The target is a CBS domain-containing protein from Nitrospinaceae, possibly a single domain of it: MFEKLKAIKVSTVMTQPVVCSSADTSARDILEKLNSSGFSGMPICEENIVLGIVSEKDIMQLLLQGKSLSSTFASEFMTRDVITADQNCYMLSVVKSFIDNQILRLPITDQGKLVGIITRHDLLKFILDATPEFSLVP

The starting design is a 75-residue helical minibinder: MSREERRIVDEAEEEMVEYFQRNVPRLLEAENRGDTEGLIRYAEQILDDFLEMFEILFRRLREERERERRRRRRQ

The site is a largely hydrophobic surface that brings together the target's N-terminus (M1, F2, L5), a helix carrying L92, V95 and I99, another carrying L123, L124 and I127, and a C-terminal loop with F134. The target's K96 and R120 add positive charge. The binder lays two helices across this surface, with the second making most of the contacts. All structures and binding changes here are computed, from a model's assessment of predicted interfaces, and none is measured.

## Mutant 1: V9→A and F54→L

The binder's V9 rests against target F2, while F54 lies among target M1, L5 and V95. With both made smaller, the mutant ranks worse than the starting design. The model cannot place it confidently, so there are no new contacts to read. Lost hydrophobic bulk is a plausible cause, at either position.

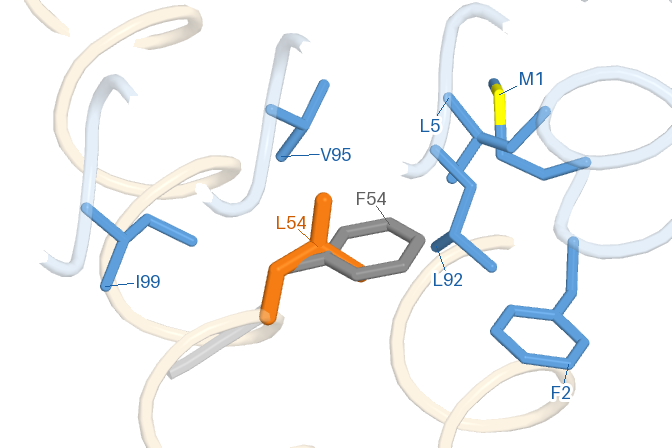
F54→L is shown near target M1, F2, L5 and V95, with the old side chain gray, the new one orange and target residues blue. In every panel, a dashed line is a polar contact in that particular model; some don't hold up in repeat predictions, and the text doesn't count them.

## Mutant 2: Q21→R and E31→R

In the first helix, Q21 only grazes target E133 and F134, and E31 has no consistent partner. Computed binding goes up, and this becomes the working design. R21 forms a salt bridge with target E133, and R31 brushes target P138. In the second helix, L51 gains target F98, and F54 trades target M1 for L92. Extra positive charge probably suits the acidic loop, though the credit cannot be divided between the swaps.

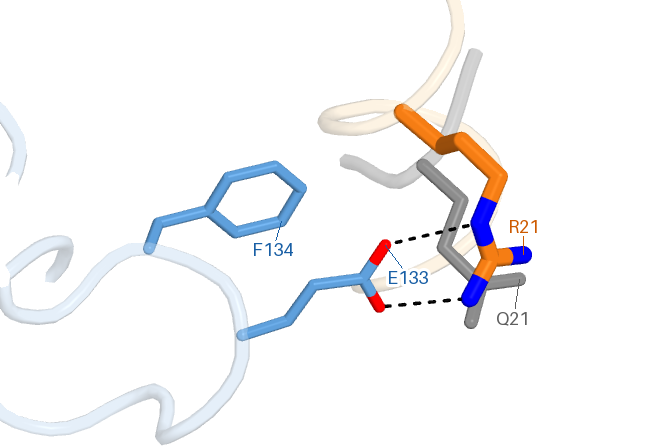
Q21→R is shown beside target E133 and F134.

## Mutant 3: F20→I and L51→N

F20 sits against target I127, L128 and F134, and L51 covers target F98 and I99. Predicted affinity is far lower than for the working design, and no reliable binding mode emerges. Asparagine would put a polar amide against a greasy patch, and the β-branched isoleucine may lack the reach of phenylalanine.

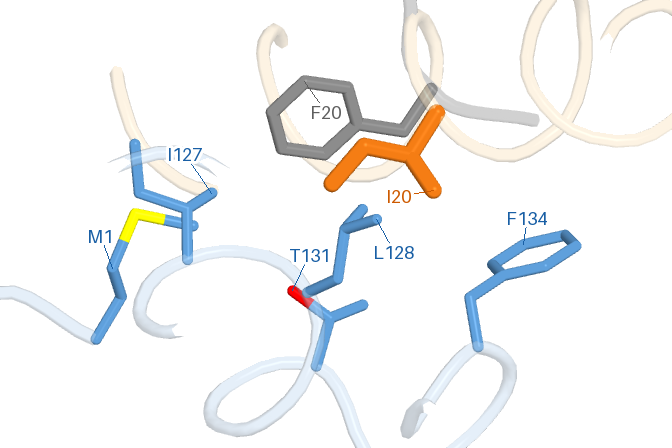
F20→I is shown with target I127, L128, T131 and F134.

## Mutant 4: L47→M and L51→Y

The binder's L47 nestles against target R120, L123 and L124, one helical turn from L51 on target F98 and I99. This pair underperforms badly in silico. M47 retains only L124, while Y51 keeps the leucine's partners and extends to R120. Elsewhere, R21 gains target F134, F54 gains target I99, and F50 loses target M1. The large ring may disturb the fit, or methionine may fill the space at 47 less well than leucine.

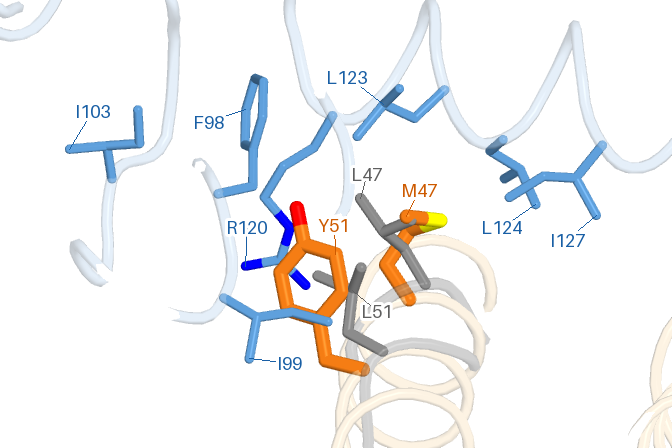
L51→Y and L47→M are shown among target F98, I99, R120, L123 and L124.

## Mutant 5: R31→I and L47→Y

R31 has only a glancing contact with target P138, whereas L47 is seated against target R120, L123 and L124. The mutant ranks far worse, and its position on the target is uncertain. I suspect tyrosine is too bulky for the leucine's place, although the simultaneous loss of the arginine prevents a firm assignment.

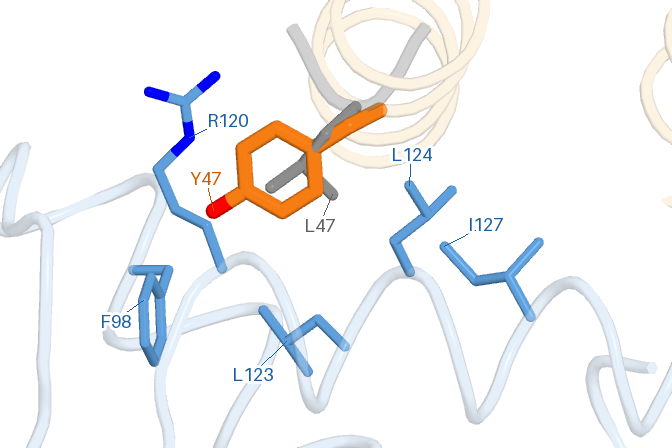
L47→Y is shown near target R120, L123, L124 and I127.

## Mutant 6: A43→S and E55→D

A43 lies just within reach of target L124, and E55 leans on target I99. Computed binding is essentially unchanged, so the working design stays. S43 still skims L124, and D55 still meets I99. That contact probably uses the part of the side chain nearest the backbone, which shortening preserves.

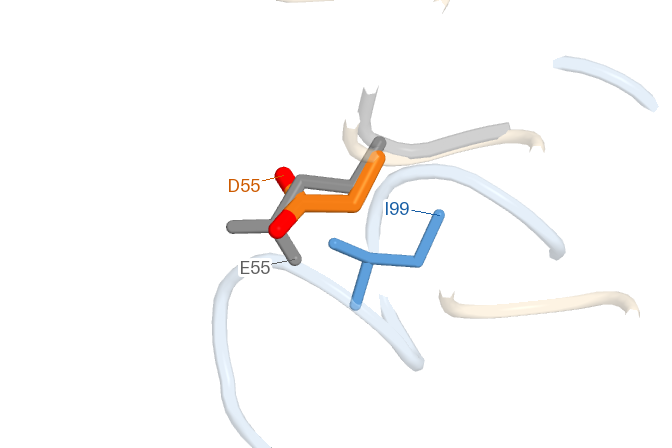
E55→D is shown next to target I99.

## Mutant 7: L28→Y and F54→W

L28 makes a faint contact with target V137, and F54 in the working design is surrounded by target F2, L5, L92 and V95. With larger aromatics at both positions, predicted affinity is much lower. W54 keeps the same neighbours, and Y28 grazes target F134 instead of V137. These contacts do not explain the drop, though the indole could be a tight fit.

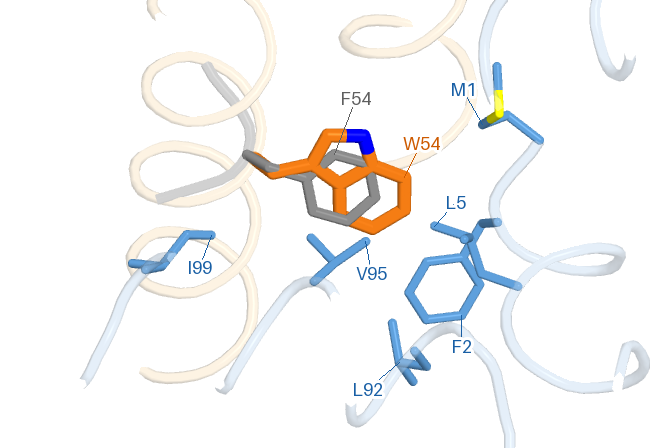
F54→W is shown among target F2, L5, L92 and V95.

## Mutant 8: E13→R and D48→E

The binder's E13 hydrogen-bonds to the backbone of target F2, and D48 forms a salt bridge with target R120. Computed binding goes down. E48 preserves the bridge, but R13 simply lies against F2 without the hydrogen bond. The binder also loses its R21 bridge to target E133, its L51 contact with F98 and its F54 contact with L92. The charge reversal is the likelier culprit, since a carboxylate can accept a bond from a backbone NH and arginine's side chain cannot.

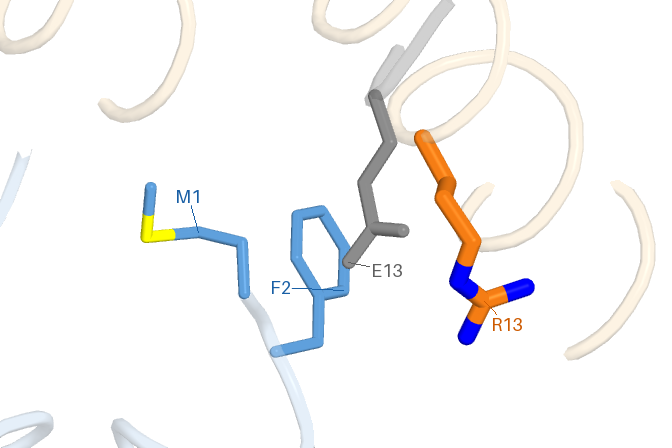
E13→R is shown beside target M1 and F2.

## Mutant 9: F20→M and F50→L

F20 contacts target I127, L128 and F134, and F50 contacts target M1 and I127. The mutant outperforms the working design in silico and replaces it, so both swaps join R21 and R31.

M20 lies against target T131 and F134, while L50 only brushes target L124 and I127. Around them, E13 gains target M1, R21 packs against target E133, and F54 reaches target I127, although L51 lets go of F98 and F54 of L92. My reading is that slimmer side chains let the helices settle differently around I127, with the benefit belonging to the pair.

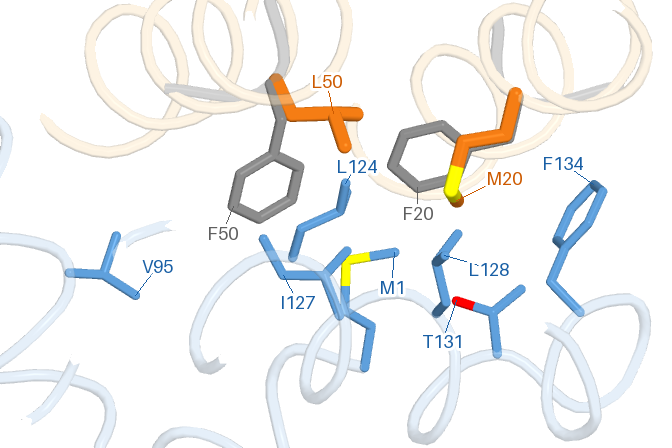
F20→M and F50→L are shown with target M1, L124, I127, T131 and F134.

## Mutant 10: E44→D and L57→M

E44 engages target R120 through a salt bridge, a backbone hydrogen bond and packing, while L57 rests on target F2. The mutant ranks about level with the working design and is set aside. D44 gives up the packing but keeps both polar interactions, and M57 still covers F2. Each replacement seems to preserve the chemistry that matters.

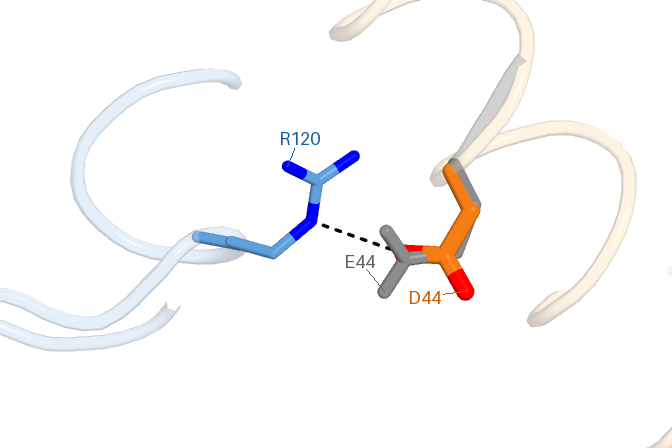
E44→D is shown facing target R120.

## Mutant 11: L47→Y and F58→D

L47 sits against target R120, L123 and L124, and F58 spans target L92, V95, K96 and I99. Here computed binding falls steeply. Y47 loses L124, and D58 exchanges all the ring's packing for a salt bridge with K96. An exposed ion pair is probably poor compensation for uncovering a hydrophobic patch, though the tyrosine may account for much of the loss.

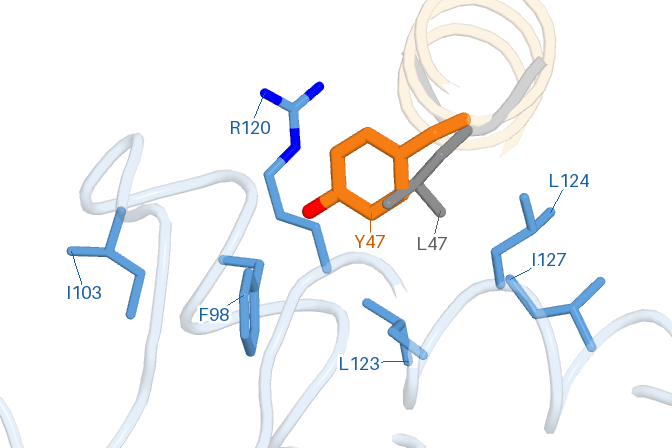
L47→Y is shown with target R120, L123 and L124.

## Mutant 12: E44→D and E55→A

E44 is paired with target R120, and E55 touches target I99. Predicted affinity holds steady, and the working design is kept. D44 again maintains the salt bridge and backbone hydrogen bond. Even alanine at 55 reaches I99, suggesting that the glutamate's charge contributes little.

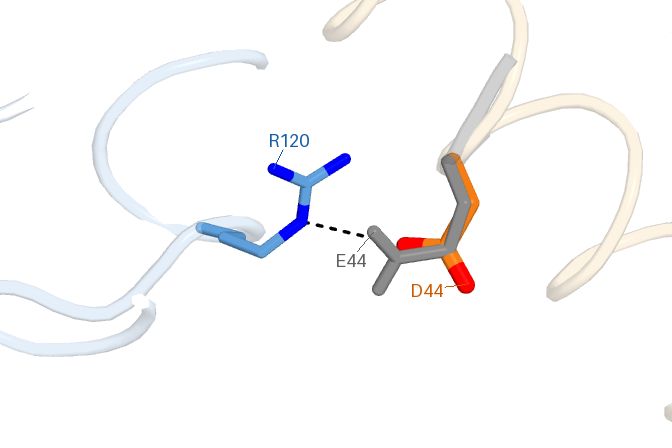
E44→D is shown alongside target R120.

## Mutant 13: V17→T and L50→K

Both original residues touch the target lightly, V17 at T131, E133 and F134, and L50 at L124 and I127. In silico, the mutant underperforms by a wide margin. T17 has no stable contact, and K50 lies against I127. The first helix also changes partners: M16 loses target M1, M20 loses F134 and R21 stops packing on E133, while L27 and L28 pick up target L128 and F134, respectively. A charge beside the hydrophobic I127 is probably costly, and threonine's hydroxyl may add to the disruption.

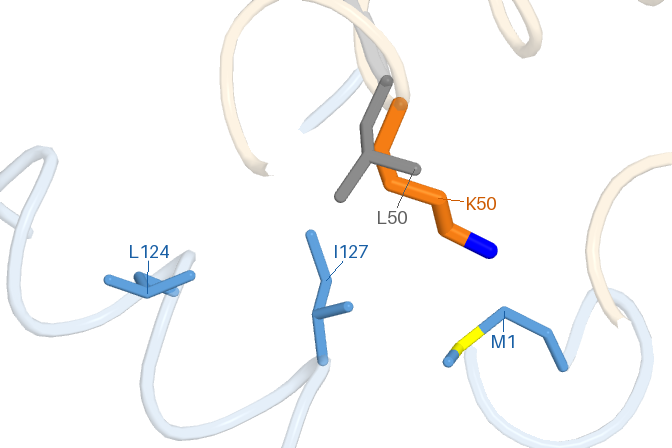
L50→K is shown near target M1, L124 and I127.

## Mutant 14: R21→K and E55→N

R21 packs against target E133 and forms a salt bridge with it, while E55 rests on target I99. The ranking hardly moves, and neither swap is adopted. K21 lies on target F134 without the bridge, and N55 keeps I99. That particular ion pair therefore looks dispensable, at least when a long, positive side chain remains.

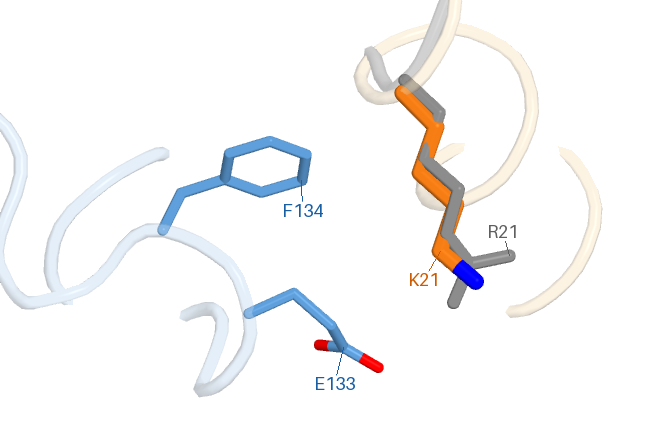
R21→K is shown beside target E133 and F134.

## Mutant 15: M20→L and F54→M

M20 meets target T131 and F134, and F54 meets target M1, L5, V95 and I127. Computed binding stays much the same, leaving the working design in place. L20 contacts target L128 and F134, while M54 retains L5 and I127. Position 54 apparently does not require a ring, perhaps because methionine is long and flexible enough to substitute.

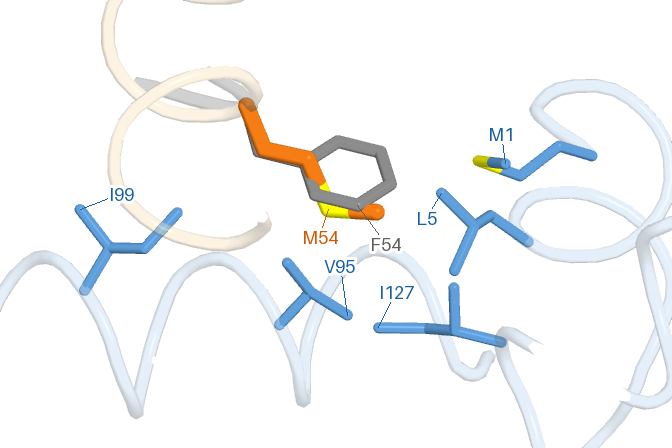
F54→M is shown among target M1, L5, V95 and I127.

## Mutant 16: A43→V and L47→Y

A43 skims target L124, a turn away from L47 on target R120, L123 and L124. The mutant ranks worse. V43 now packs properly against L124 and Y47 keeps all the leucine's partners, so the contacts alone offer no explanation. Tyrosine at 47 has accompanied a loss with each companion swap, which suggests that it fits poorly.

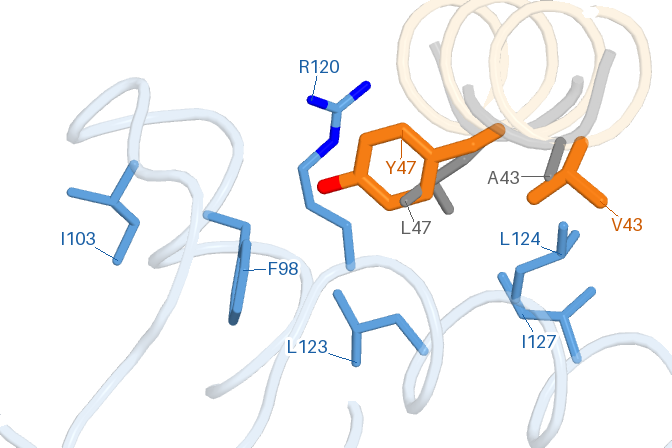
L47→Y and A43→V are shown with target R120, L123 and L124.

## Mutant 17: V17→Y and R31→S

V17 lightly touches target T131, E133 and F134, and R31 now rests on target P138. Predicted affinity is about the same, and the swaps are not kept. Y17 reaches target M1 and T131, S31 has no lasting contact, and R21 stops packing on target E133. Either these contacts matter little, or the gains and losses cancel.

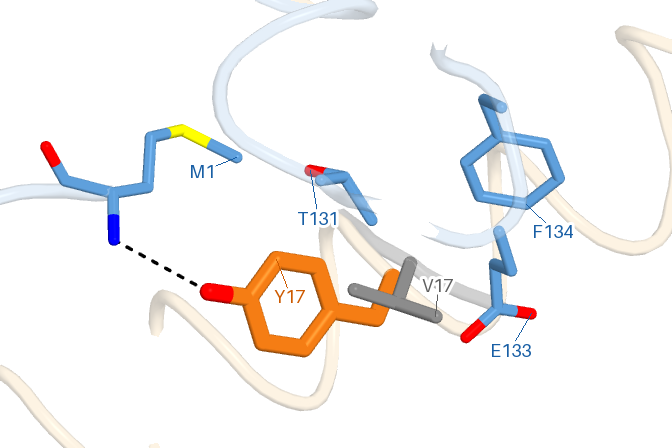
V17→Y is shown with target M1, T131, E133 and F134.

## What the target wants

The best design is mutant 9, which carries F20→M, Q21→R, E31→R and F50→L. It ranks far better than the start and has a confidently predicted interface. Its sequence is: MSREERRIVDEAEEEMVEYMRRNVPRLLEARNRGDTEGLIRYAEQILDDLLEMFEILFRRLREERERERRRRRRQ

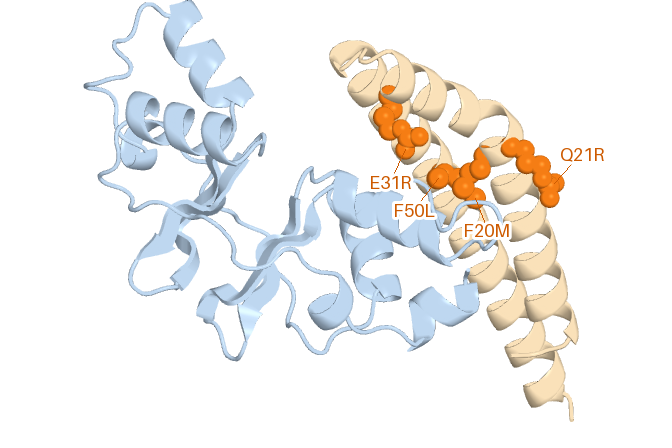
The whole final complex is shown with the target pale blue, the binder pale orange and the side chains that differ from the start as orange spheres.

Because the swaps came in pairs, the preferences at individual positions are inferences. The predictions favor a hydrophobic face of well-matched size on the binder's second helix: leucine at 47 against target L123 and L124, leucine at 51 against I99, phenylalanine or methionine at 54 against L5 and I127, and phenylalanine at 58 across L92, V95 and I99. Binder V9 and a leucine or methionine at 57 cover target F2. They also favor methionine or leucine at binder 20, against target F134, together with leucine at 50.

Around this core, the favored designs keep binder E13 on the backbone of target F2, acids at 44 and 48 facing target R120, and arginine or lysine at 21 near target E133 and F134. Binder position 55 tolerates varied small or polar residues, and 31 can do without its arginine.

The predictions argue against tyrosine at binder 47 or 51, tryptophan at 54, arginine at 13, and polar or charged residues at 50, 51 or 58, even where these offer a new salt bridge.